# Fitting a minibinder to a streptococcal Rgg-family protein

A tyrosine near the target's C-terminal end stands out in this site, with the starting binder's tail draped around it. The target is the HTH-type transcriptional regulator Rgg C-terminal domain-containing protein of Streptococcus himalayensis, possibly a single domain of it. All structures here are modeled, and every effect on binding is a prediction drawn from them rather than a measurement.

Target sequence: MDFLYNYLFSIEHWGNYELRLFSSCTPFLSPKLYSQYATEMLEHVDTQNALESHSTFIHNILLNGFFLCIEKDNLKLARYFDEKIQEHFYKENETYLRTVYLFAKGMFVYKFEDQTQGKSLMTKALSIFDILACKDSLCYYQEAMKELLTKD

Starting 90-residue minibinder: SRRIYFLFFLALMIIAERYVKKTFKSKSKEERKDEAKDLLKEAEELLKEIKKPAKDDPDPEAYEELLEIYKNMKEYFENGEIVLPINFPN

Structure prediction before any mutation:
Amino acid sequence: MDFLYNYLFSIEHWGNYELRLFSSCTPFLSPKLYSQYATEMLEHVDTQNALESHSTFIHNILLNGFFLCIEKDNLKLARYFDEKIQEHFYKENETYLRTVYLFAKGMFVYKFEDQTQGKSLMTKALSIFDILACKDSLCYYQEAMKELLTKD
Amino acid sequence: SRRIYFLFFLALMIIAERYVKKTFKSKSKEERKDEAKDLLKEAEELLKEIKKPAKDDPDPEAYEELLEIYKNMKEYFENGEIVLPINFPN
């Protein structure tokens, strides 16, 4: 746990490749392990002097954690990641990330609060992808919603 | 050593990315399972190359972390699970 973290974060510069690689690995980490890695990553990255790439990195770390904790039915850590996202919420010109977050919030509400409201939020996110002609995202998140609803 | 376990962790992360690349256009669990078969075999072969820590090894955590990641990856690949969120490959 701390061992792999030390080697992973000895890298001075994280680019898009490293972020994409780590993001793909997120589902295979437990919520506990991921939250430890995310905490260390965020403490290591100086957000006070953040370049645009660092801001995107922070947002991806938090969003990945939110999805992971929802998937693993970990309410406490899902709330933690959602609160962190709210503290540094996406700017209005980050519309794609806001739409993905809306979908994640729909999943959260579906699993932990109210299924009807959760479905409504996910459907709204899909409508935005459709309106904006985000065809790949629409297809992908439609399949994700279908998978979530059939597990019930 | 710890360095070798980190290299295996990186290799597992690369396999995870390849799962997303191979499955992001799939339309069913069965399609994703089918596309993931070779990737799971690769991950199994990687784990065979890792020496178990000696009984008296003072620092077994890295090996145990790798095993946990592999077990979760195996579950995901065998069930054809969808990775969320998606970072679309170029």

The binder's first helix lies along target F3, L4, Y7, L8 and L21, and its third helix covers target F28. Its tail, a C-terminal loop, runs past target F67, Y141 and that tyrosine, Y140. Each variant is made from and compared with the incumbent, the best design so far.

## 1. F88->Q

Predicted affinity falls with F88->Q, in the binder's tail. The phenylalanine rests against target D136, S137 and Y140, whereas glutamine finds no lasting partner. New hydrogen bonds from binder I86 and N87 apparently cannot make up for the missing ring.

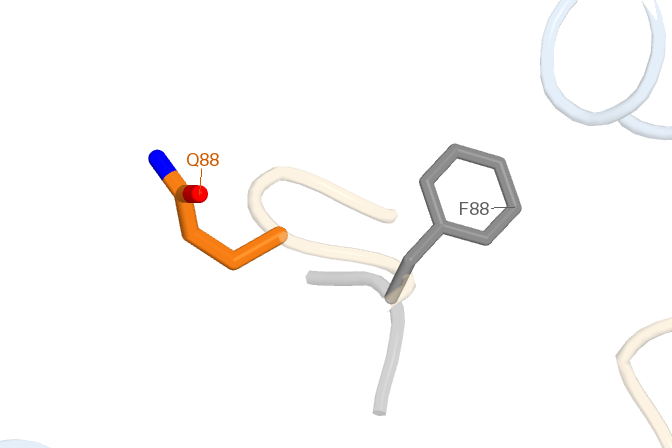
F88->Q with the old binder laid onto the new pose, old side chain gray and new orange; target residues, otherwise blue, are too distant to be drawn. In every panel, a dashed line is a polar contact in that particular model; only those that persist from model to model count as bonds in the text.

## 2. F9->L

F9->L, in the first helix, is predicted to be harmless but no help. Phenylalanine reaches target L4 and L8, while the smaller leucine keeps only L4. Hydrogen bonds gained elsewhere, to target E71 and S23, may offset that loss. The starting design remains the incumbent.

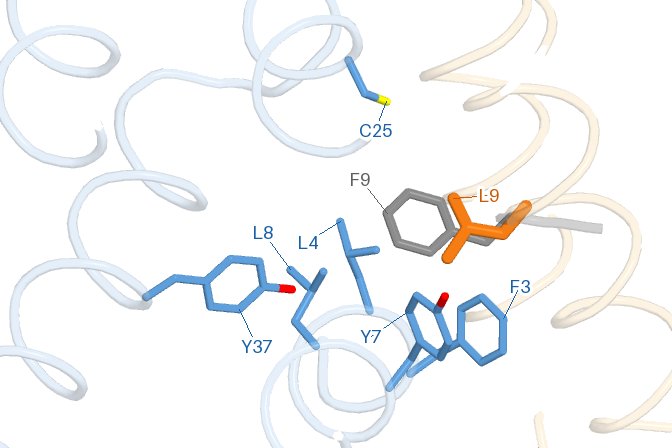
F9->L among target F3, L4, Y7 and L8.

## 3. F9->L and L10->F

Pairing F9->L with the adjacent L10->F makes the design less likely to bind, by the model. Binder L9 trades target L8 for F3 and Y7, and F10 meets Y7 where L10 had no stable contact. Binder F77 meanwhile leaves target F28. The previous variant casts suspicion on L10->F, but the contacts do not explain the drop.

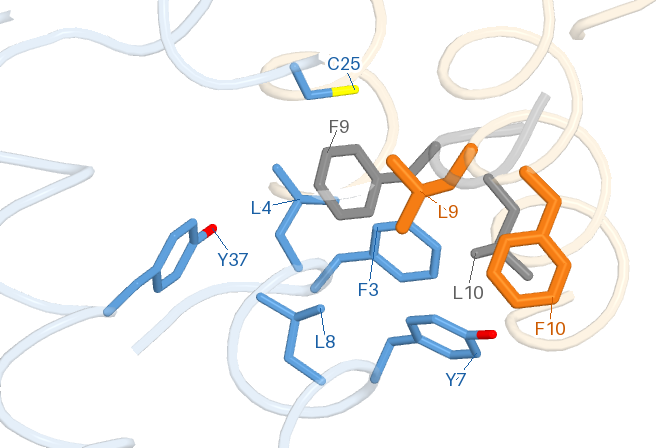
F9->L and L10->F beside target F3, L4, Y7 and L8.

## 4. M73->L

The third-helix change M73->L is predicted to be harmful. Both side chains touch target F28, so no lost contact accounts for this. Flexible, unbranched methionine may simply fit the ring better than leucine does.

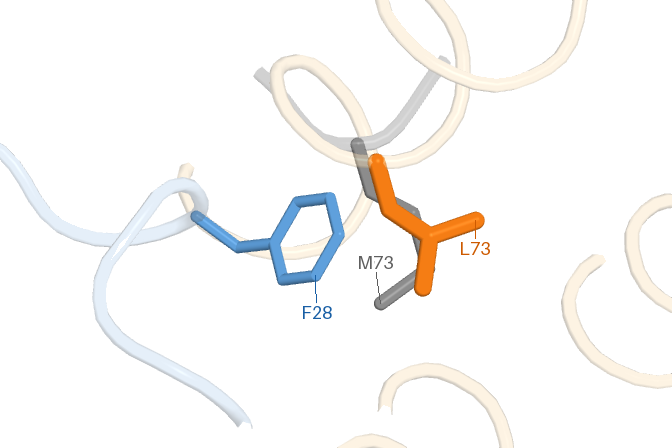
M73->L next to target F28.

## 5. R2->K

With R2->K, at the start of the first helix, predicted affinity holds about level. Arginine lies against target F3 and Y7, which lysine only grazes, suggesting that this contact contributes little. The change is not kept.

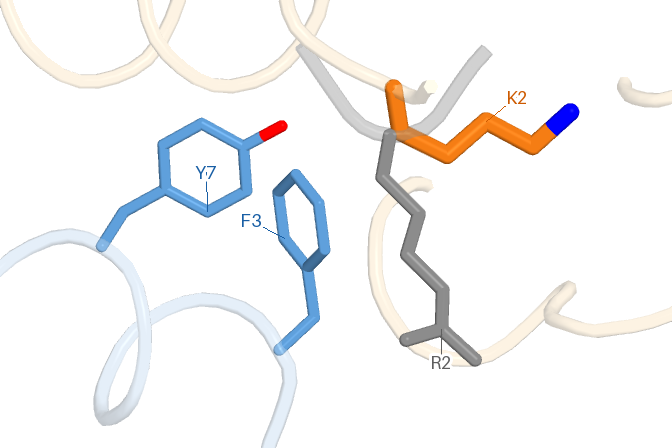
R2->K near target F3 and Y7.

## 6. F6->I and I82->L

This variant combines F6->I in the first helix with I82->L in the tail, and predicted affinity rises. Binder position 6 moves from target Y7 and L8 to F3 and Y7. Position 82 keeps the same target neighbors: Y140, E143, A144 and E147. Elsewhere, binder Y76 and N87 gain hydrogen bonds to target E71 and S23, respectively.

Both changes reshape a hydrophobic side chain and may improve its fit, but neither is tested alone. Both are carried forward in the new incumbent.

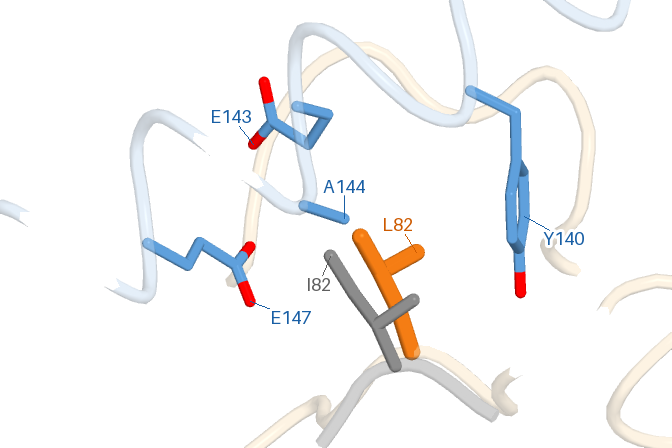
I82->L with target Y140, E143, A144 and E147.

## 7. L46->V and P85->L

L46->V in the second helix and P85->L in the tail are together predicted to be very harmful. Position 46 has no stable target contact before or after. Binder P85 sits against target N64 and F67; leucine keeps N64 and adds backbone hydrogen bonds to Y140 and Y141, but loses F67. Binder I86 also shifts from those tyrosines to target N60 and L63. The rearranged tail is a plausible cause, though this variant cannot exclude an effect of V46.

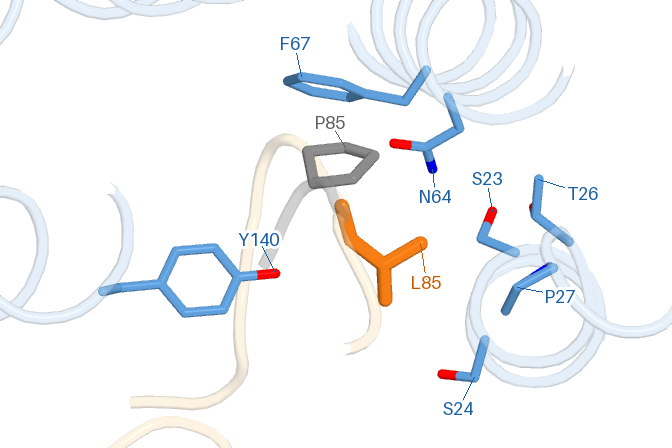
P85->L amid target P27, N64, F67 and Y140.

## 8. F9->L

F9->L, now made alongside I6 and L82, leaves the design more likely to bind, by the model. Leucine gives up target Y7 but holds both L4 and L8, and binder M13 now reaches L8 too.

The same change is neutral in variant 2, where it loses L8. Its value seems to depend on its surroundings, perhaps on I6 one helical turn away. This variant becomes the incumbent.

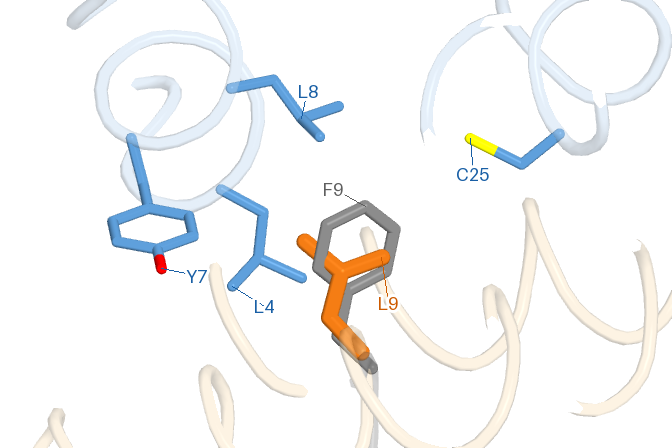
F9->L with target L4, Y7, L8 and C25.

## 9. R32->H and I69->Y

With R32->H in the second helix and I69->Y in the third, the design is far less likely to bind, by the model. In the incumbent, R32 forms salt bridges with target E143 and E147, and I69 touches target L29. The variant cannot be placed reliably on the target, so its contacts are unknown. Shorter, mostly neutral histidine could forfeit the bridges, tyrosine could crowd the interface, or both.

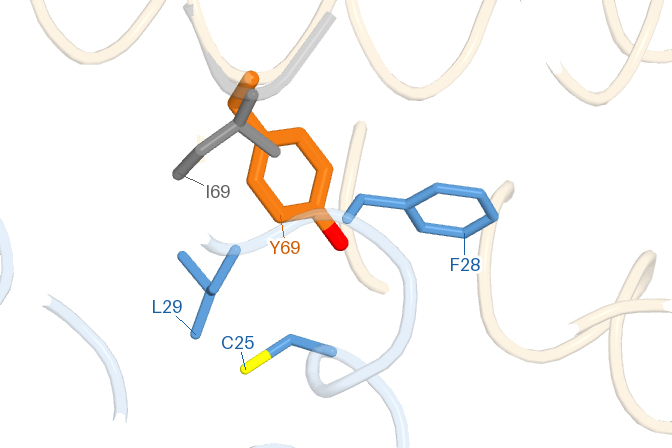
I69->Y near target C25, F28 and L29.

## 10. P85->L and I86->A

The neighboring tail changes P85->L and I86->A lower predicted affinity. Binder position 85 leaves target L63, N64 and F67 for S23, with backbone hydrogen bonds to Y140 and Y141. Where I86 lay against those tyrosines, alanine touches target L63 and bonds through its backbone to N64. The tail appears to settle into a poorer arrangement, though the two effects cannot be separated here.

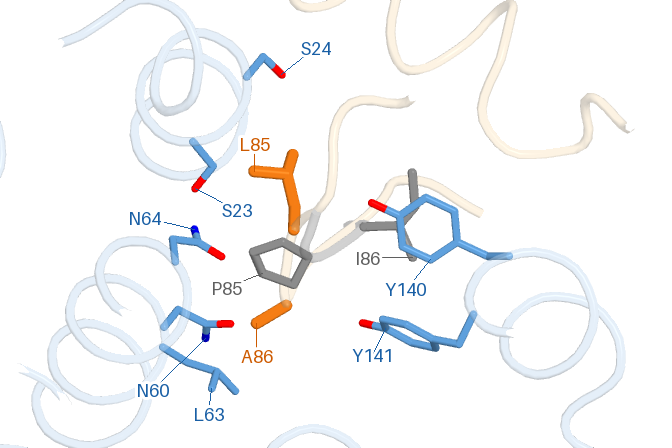
P85->L and I86->A with target S23, L63, N64, Y140 and Y141.

## 11. F24->R

F24->R, in the loop after the first helix, makes predicted affinity fall sharply. Phenylalanine leans on target Y140, which arginine hardly reaches. Binder K21 also ends up near the like-charged target R20. An uncharged aromatic ring seems a much better neighbor for Y140 than a flexible, charged chain.

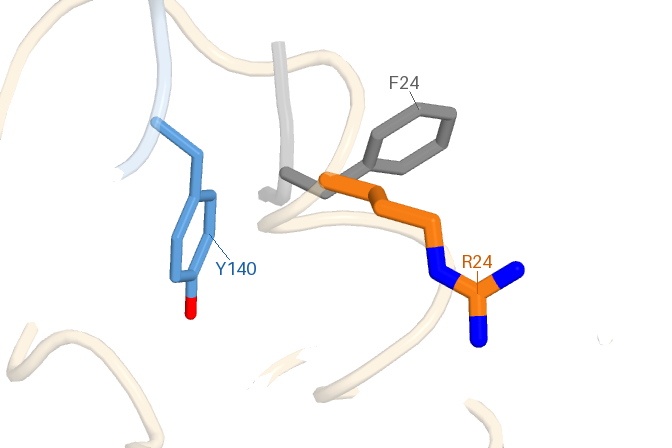
F24->R beside target Y140.

## 12. P85->L

On its own, P85->L is predicted to be very harmful. Leucine exchanges target L63, N64 and F67 for S23 and P27, again with backbone hydrogen bonds to Y140 and Y141. This single change is therefore enough for a large predicted loss. Proline restricts the backbone, and probably holds the tail in a bend that fits against F67.

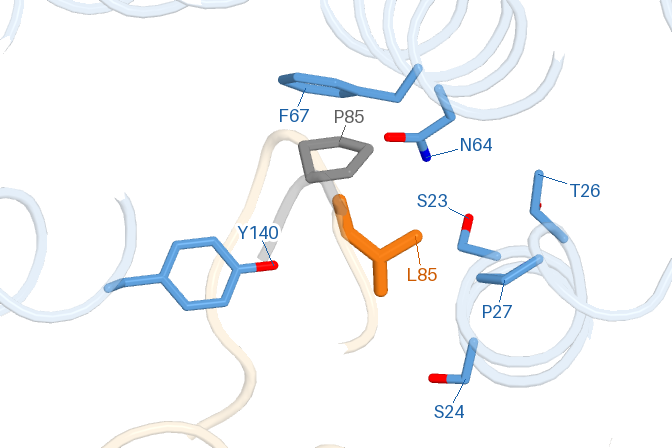
P85->L among target S23, P27, N64, F67 and Y140.

## 13. F77->L

After F77->L, in the third helix, the design is less likely to bind, by the model. Binder F77 meets target F28 ring to ring, while leucine makes no lasting contact, presumably for lack of reach. The salt bridge from binder K29 to target E147 also disappears and may share in the loss.

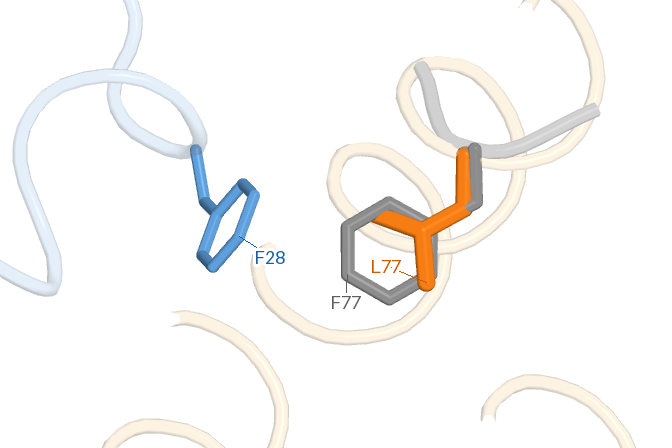
F77->L next to target F28.

## 14. E81->K

Reversing a tail charge with E81->K is predicted to be harmful. Glutamate pairs with target K151 but sits near the acidic E71 and E147; lysine forms a salt bridge with E71 instead. That looks like a good trade, yet binder L9 and M13 both lose target L8. Local charge alone does not explain the result.

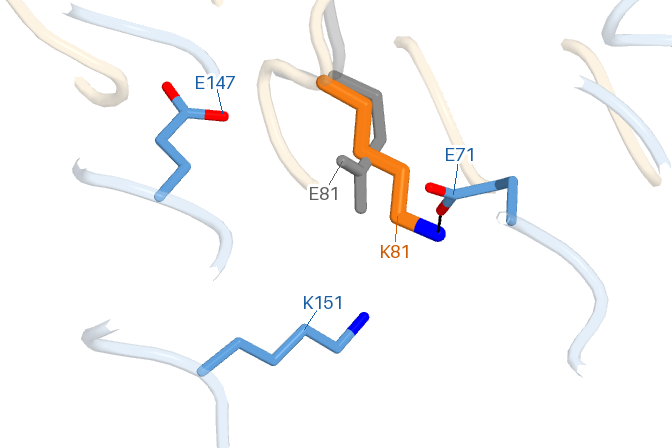
E81->K with target E71, E147 and K151.

## 15. F24->R and V83->P

When F24->R is joined by V83->P in the tail, predicted affinity falls steeply. Binder R24 still touches target Y140, and P83 retains valine's contact with target P27 and backbone hydrogen bond to Y140. The binder as a whole shifts, however, and its L9 loses target L8. F24->R alone carries a large predicted cost, so the proline's share is unclear.

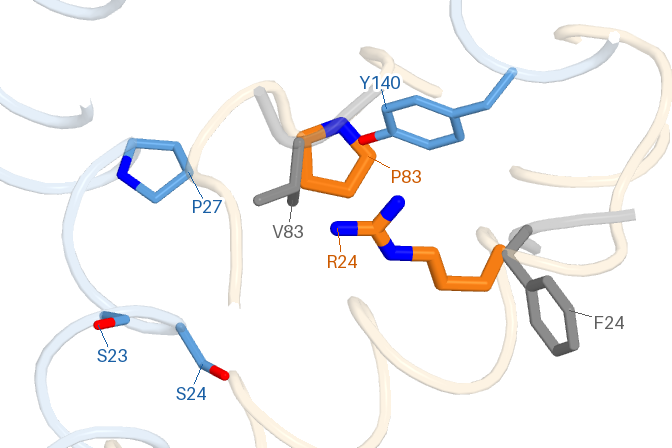
V83->P and F24->R near target S23, S24, P27 and Y140.

## 16. M13->L and P85->L

Combining M13->L in the first helix with P85->L leaves the design much less likely to bind, by the model. Methionine spans target L8, L21, F22 and C25, whereas leucine reaches only L21 and C25. Binder position 85 again loses target F67, and I86 moves toward target N60 and L63. P85->L could account for the drop, leaving the effect of M13->L unresolved.

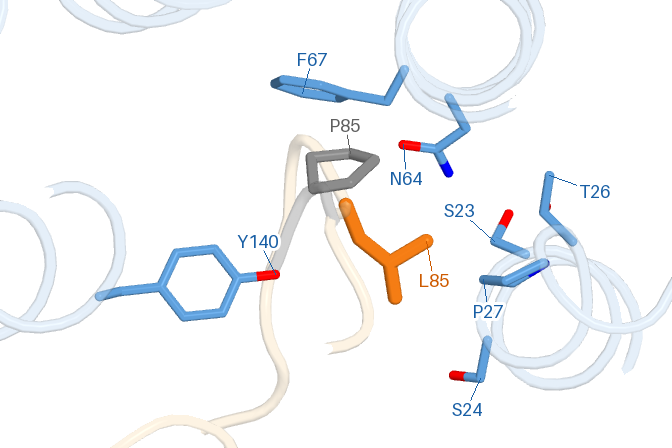
P85->L beside target P27, N64, F67 and Y140.

## 17. E68->N

E68->N, in the third helix, leaves predicted affinity essentially unchanged. Glutamate has no stable target partner and asparagine only brushes target F28, as suits a position at the rim of the interface. The incumbent stays.

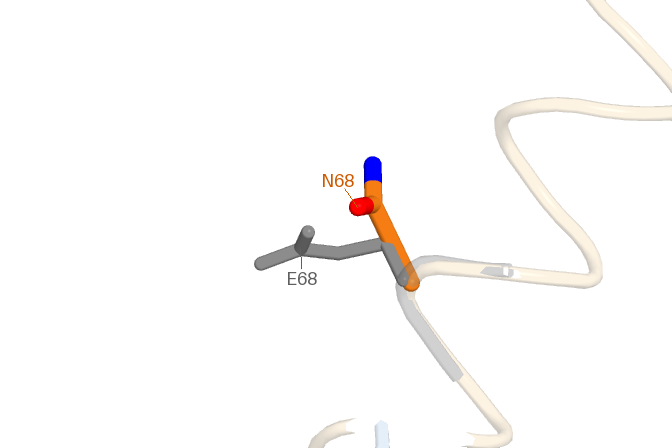
E68->N, with no target residue near enough to be drawn.

## The final design

Variant 8 is the best overall, carrying F6->I, F9->L and I82->L. By the model, it is far more likely to bind than the starting design, and its interface is predicted with confidence.

Final sequence: SRRIYILFLLALMIIAERYVKKTFKSKSKEERKDEAKDLLKEAEELLKEIKKPAKDDPDPEAYEELLEIYKNMKEYFENGELVLPINFPN

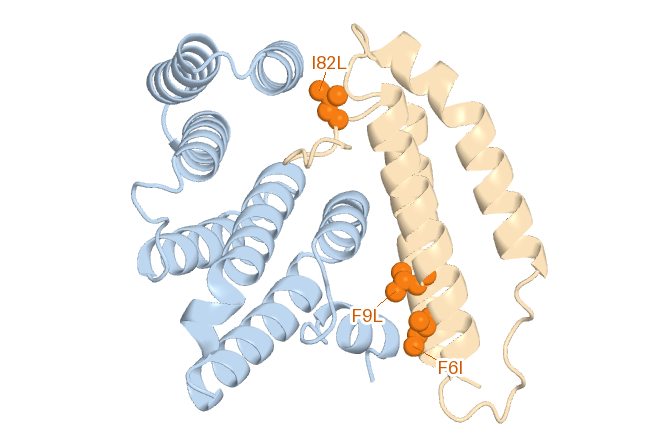
The final complex, with the target pale blue, the binder pale orange and the side chains that differ from the start as orange spheres.

## What this target wants from a binder

Against the target's hydrophobic patch of F3, L4, Y7 and L8, the predictions favor aliphatic side chains at binder positions 6 and 9. I6 is tested only with L82, and L9 helps only once both are present. Around target F28, they favor a flexible methionine at binder position 73 and an aromatic ring at 77, with leucine a poorer choice at either.

Near target Y140, the predictions favor phenylalanines at binder positions 24 and 88, and a hydrophobic tail whose P85 rests on target F67. Binder M13, L84 and I86 supply further modeled packing, and R32 pairs with target E143 and E147, though no variant isolates their contributions.

The changes predicted to cost most on their own are leucine at binder position 85 and arginine at 24. Glutamine at 88, lysine at 81 and the pairing of H32 with Y69 are also best avoided. In these models, a new hydrogen bond or salt bridge often fails to repay the loss of well-fitted hydrophobic contact.